# Minibinder variants against a NadR/Ttd14 AAA domain-containing protein

The binder covers a surface of helices and loops on a NadR/Ttd14 AAA domain-containing protein, where aromatic and aliphatic side chains lie beside charged ones. It is a helical minibinder of 63 residues.

Target sequence, possibly one domain of the protein: MHNFIRLKAKKIVITGGPSTGKTSVIEQLEKEGHYCLHEVIRTMTSEEKNQGEQIKMVSNPIVSVSDPMKFNTKILNARIEQYKLAQEVKEGTVFFDRGIPDVLAYMDCFDQNYGPTFSNACKSLRYNKVFLMPPWKEIHISDNERFETFEESKNIYDCLKKAYENYSYEVIIIPIGSVAERVDFVLKQVKSL

Starting binder: NPMTLREAYEELEAAAKARGLTEGWVRSLYHFLLILYEHVADPDEREQKVIEGMQEMVAVLRQ

Computed backbone of the complex, before any changes:
Amino acid sequence: MHNFIRLKAKKIVITGGPSTGKTSVIEQLEKEGHYCLHEVIRTMTSEEKNQGEQIKMVSNPIVSVSDPMKFNTKILNARIEQYKLAQEVKEGTVFFDRGIPDVLAYMDCFDQNYGPTFSNACKSLRYNKVFLMPPWKEIHISDNERFETFEESKNIYDCLKKAYENYSYEVIIIPIGSVAERVDFVLKQVKSL
Amino acid sequence: NPMTLREAYEELEAAAKARGLTEGWVRSLYHFLLILYEHVADPDEREQKVIEGMQEMVAVLRQ
Repeated sequence: MHNFIRLKAKKIVITGGPSTGKTSVIEQLEKEGHYCLHEVIRTMTSEEKNQGEQIKMVSNPIVSVSDPMKFNTKILNARIEQYKLAQEVKEGTVFFDRGIPDVLAYMDCFDQNYGPTFSNACKSLRYNKVFLMPPWKEIHISDNERFETFEESKNIYDCLKKAYENYSYEVIIIPIGSVAERVDFVLKQVKSL
Repeated sequence: NPMTLREAYEELEAAAKARGLTEGWVRSLYHFLLILYEHVADPDEREQKVIEGMQEMVAVLRQ
């Protein structure tokens, strides 16, 4: 009888728009010993630089975004690879710094089209919980240009929330507070799984 | 005087428009840069990195 309990780590997404403090929360979780898979865009850019010394101008990561479909496919594939890494973890929790539906949320927000490869990944590769960082008005009050950034942060927040809800997630909003309070909130929610 | 975030964004919009790229493309690049540098703790350094990224793309678009 091959009734292995296929123990799988809980797969937890933490997402949010710009200027939400998400990075500090992820860094604190990692400092406390939790397994965190970091934002793929930063990782992808680092890998291209390490390979791309011979690739001259063409390997410039900025140039790679000139074709949105090609670039978003690279991001999708990188997030799928992160998901596969998390599937190898047998117990505990894996925190993802953004998830697969983030790609679709941004494309929807920017009126970019995509094929079924994107939606199929969202349907088949499932996370256990999704946390969303709200925008902080206090961060954006300092000047008129920062006010426009707050409106963009709100727009991204709405797009993220809608995208995850479209794939049947209950999106849990992380309350505004200190890094320690936000981490404690996340860990309490995860513990109740 | 150093270029502001708004000035860099507007220059990117102009360069993108000249190449037939959409405003959605411009927003996508801007948010790519915001994500790329969100780990930089100093907000002034973070903003300068985003500005420099947009300037680099303008240079590419104008080649």

At the start, the binder's second helix supplies most contacts, reaching target I41, F71, Y106 and F110. All structures and effects described here are computed predictions, and none is measured.

## Round 1: T4V, R27V, I35Y

This variant is predicted to associate far less readily than the starting design, which remains the current lead. In the lead, loop residue T4 only grazes the target. On helix 2, R27 pairs with target E152, and I35 rests against target E39, I41, R98 and Y106. Tyrosine may be too bulky there, but the variant cannot be placed reliably, so no single replacement can be blamed.

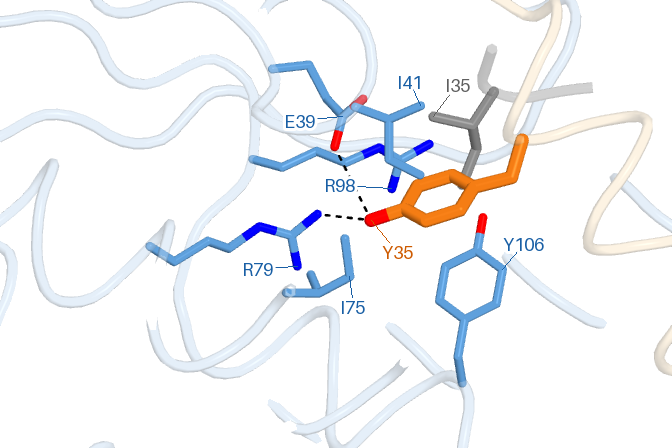
I35Y near target E39, I41, R98 and Y106, with the old side chain gray, the new one orange and target residues blue. Throughout, dashed lines are the polar contacts of just the one model drawn; the description keeps to bonds found in a majority of the models.

## Round 2: L36A

L36A appears beneficial to predicted binding and is carried forward. On helix 2, leucine lies against target I41 and T45, whereas alanine only brushes target I41 and R42. The binder shifts: its H31 and L34 leave target P18, its L21 and W25 reach target M69, and W25 also meets target F71. The gain plausibly comes from this repositioning.

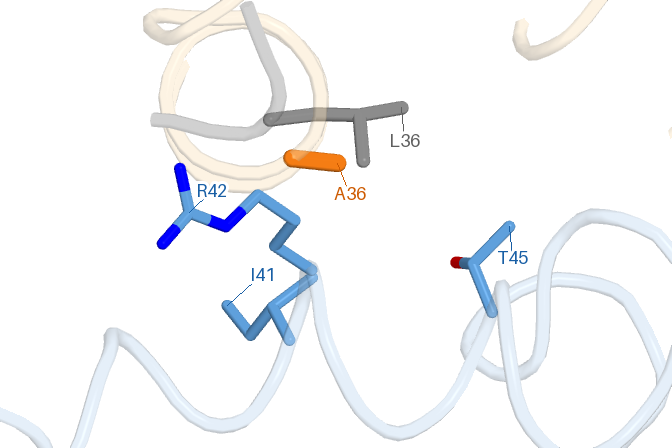
L36A beside target I41, R42 and T45.

## Round 3: L29I, L33I, I35L

These helix 2 replacements seem to hurt modelled binding badly and are dropped. Binder L29 and L33 both touch target I62, and L29 also touches target F71, but neither isoleucine holds a contact. L35 keeps only target I41, and the binder shifts. Since these residues are isomers, side-chain shape probably matters at one or more of the positions.

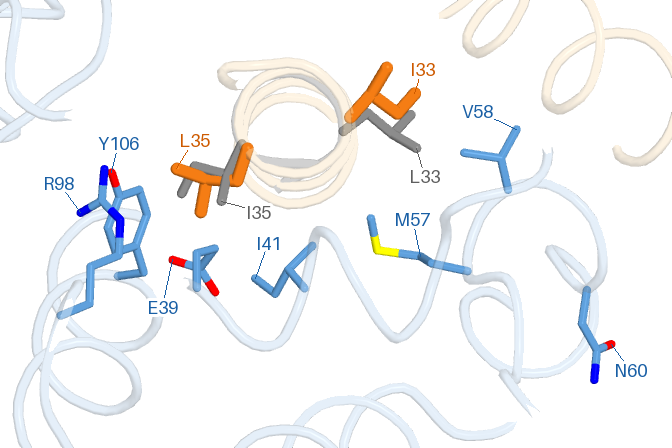
I35L and L33I with target E39, I41, N60, R98 and Y106.

## Round 4: M57E

Compared with the current lead, M57E is predicted to reduce affinity and is not kept. Both side chains reach target V63 from helix 3, so the likely cost is placing a charge against a nonpolar patch. Elsewhere, binder L21 and W25 lose target M69, although binder F32 gains target I62.

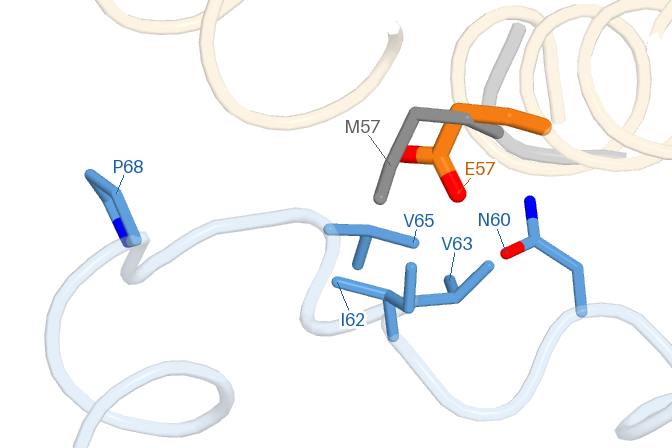
Binder M57E near target I62, V63 and V65.

## Round 5: E56D

In our computational screen, E56D leaves predicted binding about unchanged, and the lead stands. Glutamate on helix 3 rests on target V63, while the shorter aspartate only skims target M57, N60 and V63. That packing seems to contribute little.

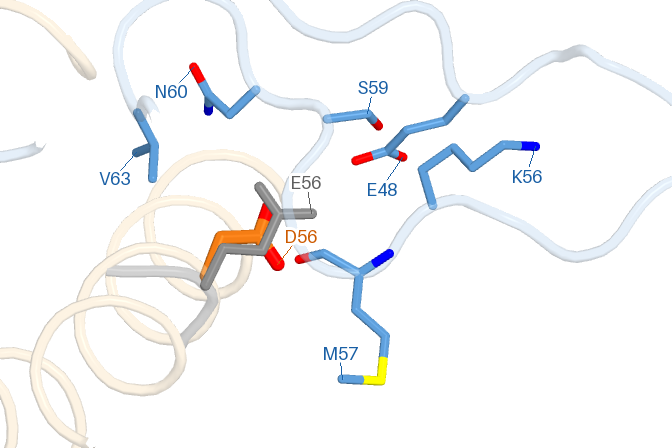
E56D near target M57, N60 and V63.

## Round 6: R6M, S28Y, H39D

This variant is predicted to associate far more readily and becomes the current lead, retaining L36A. On helix 2, S28 touches only target F110. Y28 spreads across target F71, N72, Y106, M107 and F110 and hydrogen bonds to N72, suiting an aromatic pocket with a polar edge.

Binder loop residue 39 keeps its contact with target R42 and, as aspartate, adds a salt bridge. On helix 1, M6 gives up the contact R6 makes with target F147. The binder also shifts, bringing its L21 onto target S66 and P68. Filling the pocket and pairing the charges are both plausible contributors, but neither is tested alone.

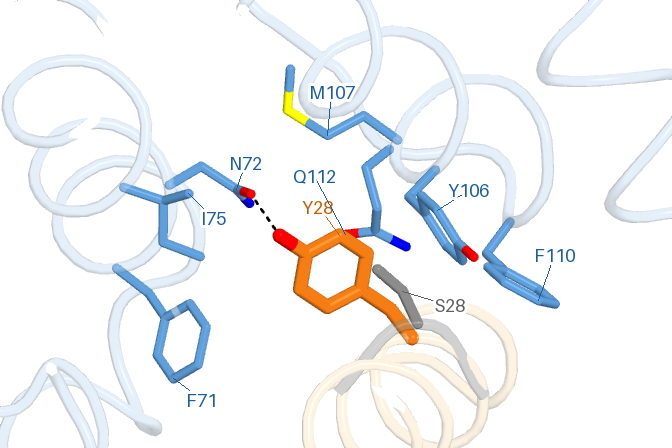
S28Y among target F71, N72, Y106, M107 and F110.

## Round 7: V60L

V60L appears inconsequential for predicted binding and is not adopted. This helix 3 position keeps target V65 and exchanges target V63 for I62, apparently an even trade of nonpolar contacts.

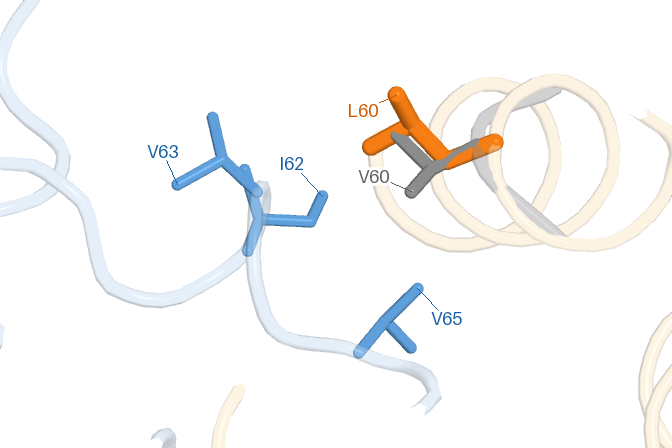
V60L beside target I62, V63 and V65.

## Round 8: A36V

The A36V replacement seems to do little to modelled binding, so alanine stays. In the current lead it touches target T45, and valine adds target I41. There is evidently room for a larger side chain, with no clear reward.

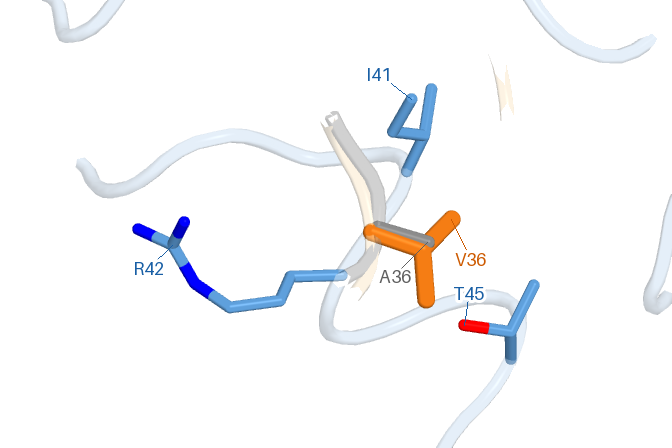
A36V beside target I41, R42 and T45.

## Round 9: R27H, Y37H, D44Y

Together these replacements are predicted to preserve affinity, leaving the lead in place. H27 still touches target F110 and replaces the salt bridge to target E152 with a hydrogen bond. Binder position 37 loses a glancing contact with target T45, and position 44 on helix 3 loses its salt bridge to target R146. Both bridges look dispensable, though new contacts from helix 1 may compensate.

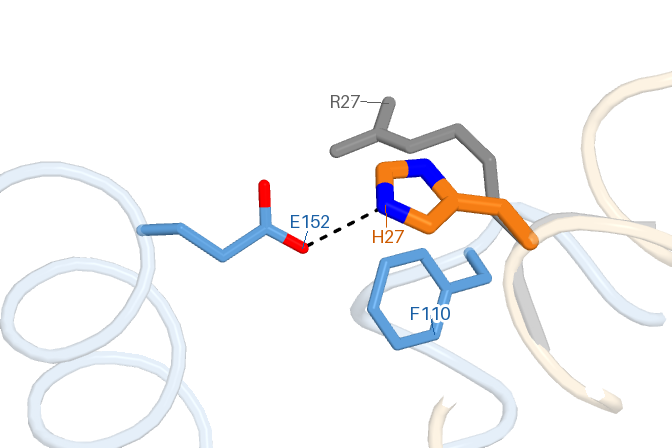
R27H with target F110 and E152.

## Round 10: W25A, Y28L, F32H

Our screen predicts about the same binding for this set, which is not kept. A25 loses tryptophan's packing and its hydrogen bond to the target V65 backbone. L28 retains target F71, M107 and F110 but loses N72 and Y106. H32 retains target I41, F71 and I75 but loses T45, P61 and I62. The contacts do not explain why helix 2 tolerates such losses.

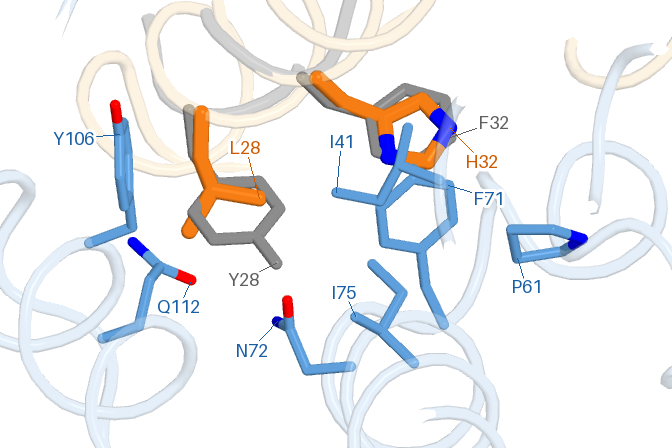
Y28L and F32H with target I41, F71, N72, I75 and Y106.

## Round 11: A36R

The A36R variant is expected to associate about as readily as the current lead, which stays. Where alanine touches only target T45, arginine hydrogen bonds to it and also lies along target I41 and R42. Small size is therefore unlikely to be a requirement at binder position 36 in this lead.

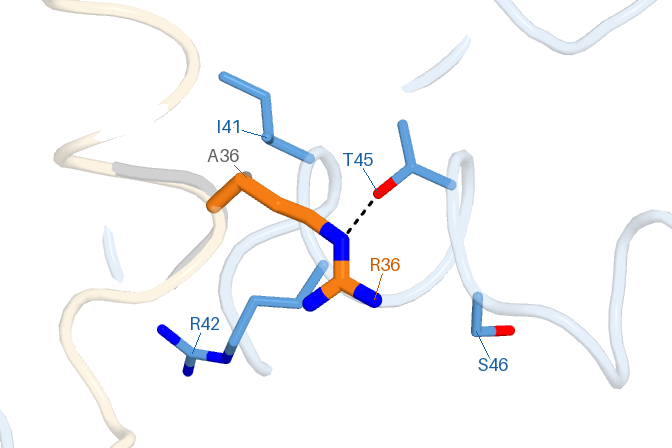
A36R near target I41, R42, T45 and S46.

## Round 12: L29M, D44E, R46E

This combination appears neutral for predicted binding and is set aside. M29 keeps target V65 but loses F71. On helix 3, E44 loses the bridge to target R146, and E46 loses arginine's contacts with target D143 and F147. Binder M6 and Y9 move onto target F147, possibly offsetting the losses.

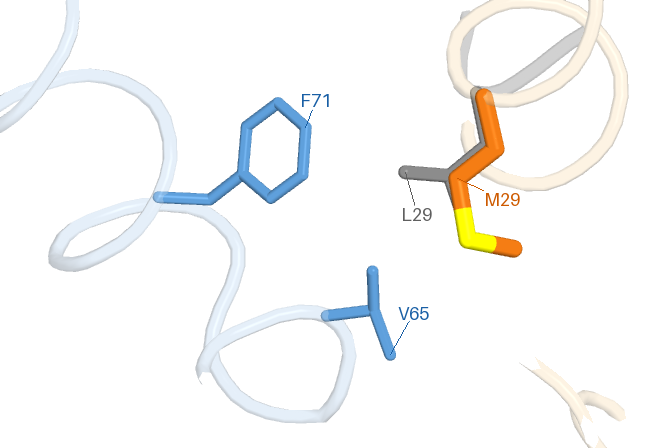
L29M beside target V65 and F71.

## Round 13: W25Y, A41P, D44E

These replacements seem to make little difference to computed binding, and the lead holds. Y25 preserves the hydrogen bond to the target V65 backbone and the packing against target P68 and Q112, while losing F71. Binder loop position 41 has no lasting contact as either residue, and E44 only grazes target R146. Again, that salt bridge seems optional.

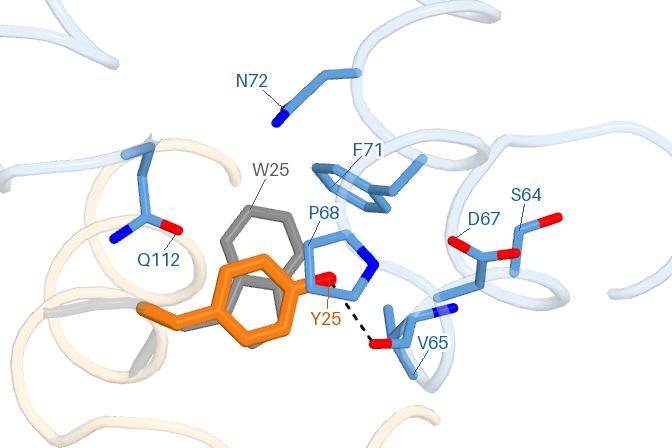
W25Y near target V65, P68, F71 and Q112.

## Round 14: L21R, D44E, E47D

Compared with the current lead, this set is predicted to reduce affinity sharply and is dropped. Loop residue L21 sits against target S66 and P68, which arginine scarcely reaches, and binder W25 loses its hold on target V65 and F71. Binder positions 44 and 47 both lose salt bridges to target R146. Because D44E is tolerated in rounds 12 and 13, suspicion falls on L21R, E47D or the combined losses.

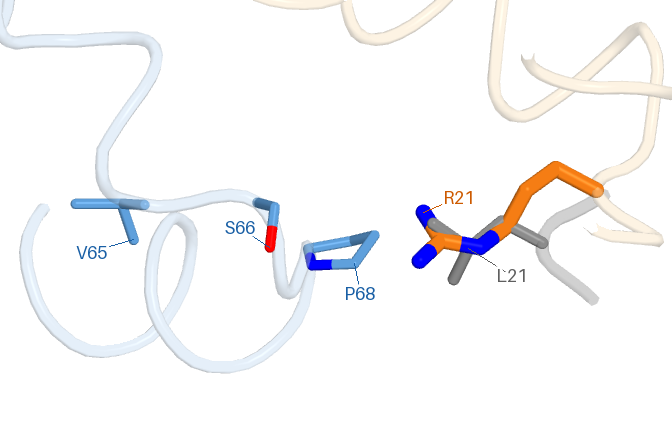
L21R beside target V65, S66 and P68.

## Round 15: W25Y

Screened alone, W25Y is predicted to leave binding essentially unchanged, so tryptophan stays. Tyrosine again trades packing on target F71 for V65 and keeps the backbone hydrogen bond. The smaller ring appears sufficient.

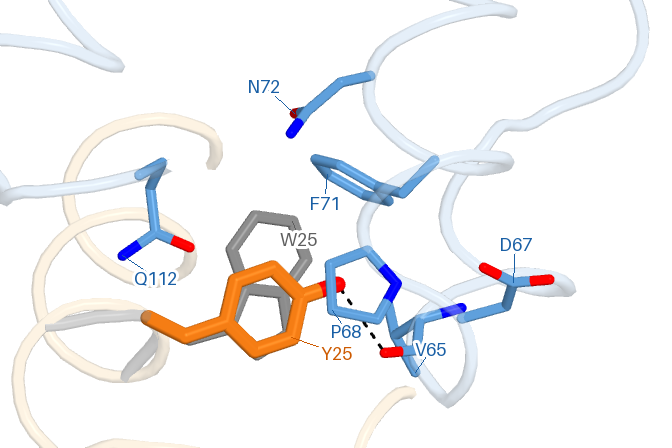
W25Y with target V65, P68, F71 and Q112.

## Round 16: E38D

The E38D variant is modelled to associate about as readily as the lead and is not adopted. This loop residue keeps target P18 but loses salt bridges to target K22, R42 and R98. It also withdraws from the acidic target residues E39 and D97, so lost attraction and relieved repulsion may cancel.

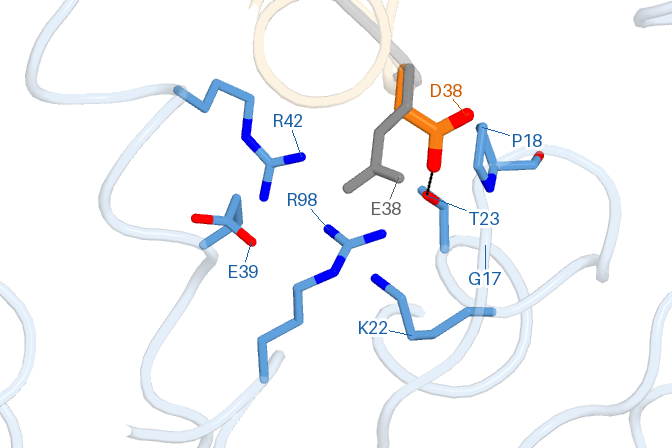
E38D among target P18, K22, E39, R42 and R98.

## Round 17: F32Y, E38D, E47N

This set appears inconsequential for predicted binding, and the lead is unchanged. Y32 keeps most of phenylalanine's packing and hydrogen bonds to target T45. Here D38 retains bridges to target K22 and R42. N47 exchanges target R146 and F147 for a hydrogen bond to target D143, suggesting that losing the binder E47 bridge does not alone explain round 14.

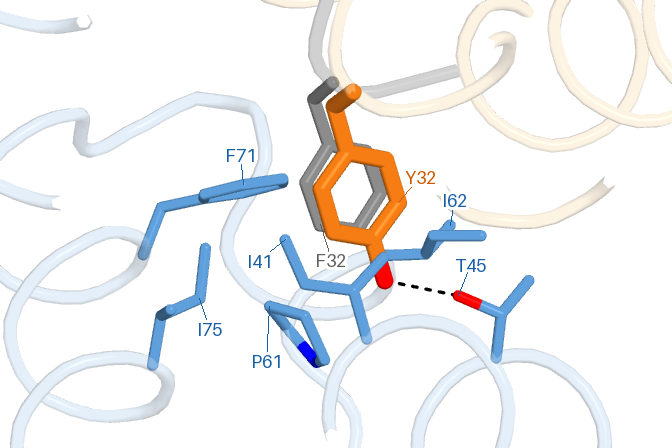
F32Y among target I41, T45, I62, F71 and I75.

## Round 18: R27A, Y28L, L34V

These helix 2 replacements seem to have little effect on modelled binding and are not kept. A27 still touches target F110 but cannot pair with target E152. L28 retains only target M107 and F110, and position 34 moves from target F147 to P18. New packing by binder W25 and V50 may compensate. As in round 10, the tyrosine hydrogen bond looks nonessential.

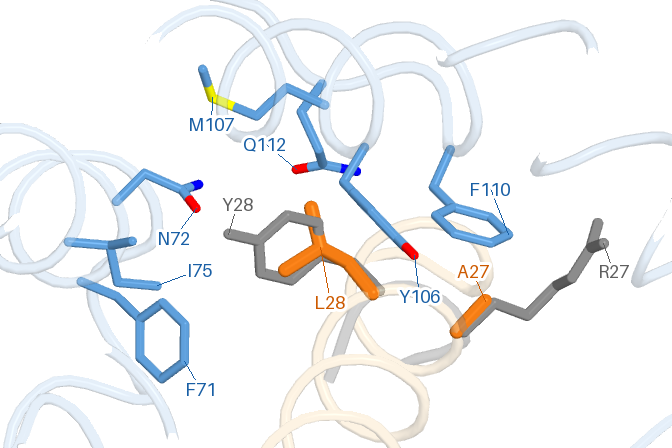
Y28L and R27A with target F71, N72, M107 and F110.

## The resulting design

The best design overall is the round 6 variant, carrying R6M, S28Y, L36A and H39D. It is predicted to bind far better than the start, and its interface is modelled with confidence.

Final binder: NPMTLMEAYEELEAAAKARGLTEGWVRYLYHFLLIAYEDVADPDEREQKVIEGMQEMVAVLRQ

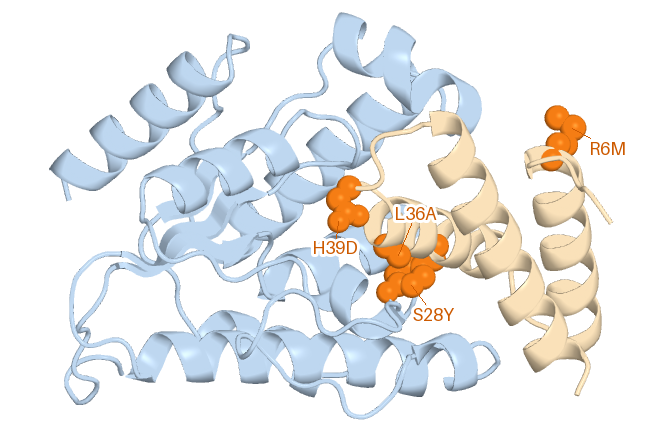
The whole final complex, with the target pale blue, the binder pale orange and side chains that differ from the start as orange spheres.

## What this target wants from a binder

The predictions favor a largely nonpolar face on helix 2, with binder positions 25, 28, 31, 32 and 35 covering the surface around target I41, F71, Y106 and F110. Position 28 seems to suit a substantial hydrophobic side chain, either tyrosine or leucine, although both are tested only in combinations. Rings at 25 and 32 make broad contacts, but their identity is flexible. At 36, alanine is favored over the starting leucine, and the final design also accepts valine or arginine.

Around this core, the favored design places binder L21 against target S66 and P68, nonpolar residues 57, 60 and 61 against target V65, and acidic residues 38 and 39 near target R42. Salt bridges from binder positions 27, 38, 44 and 47 can each be lost in some variant with little predicted cost.

The predictions argue against glutamate at binder position 57. They also disfavor the sets containing I35Y, L29I with L33I and I35L, or L21R with E47D. Those effects are not separated, so the cautious choice is to keep isoleucine at 35 and leucine at 21 and 33, and to use leucine or methionine at 29.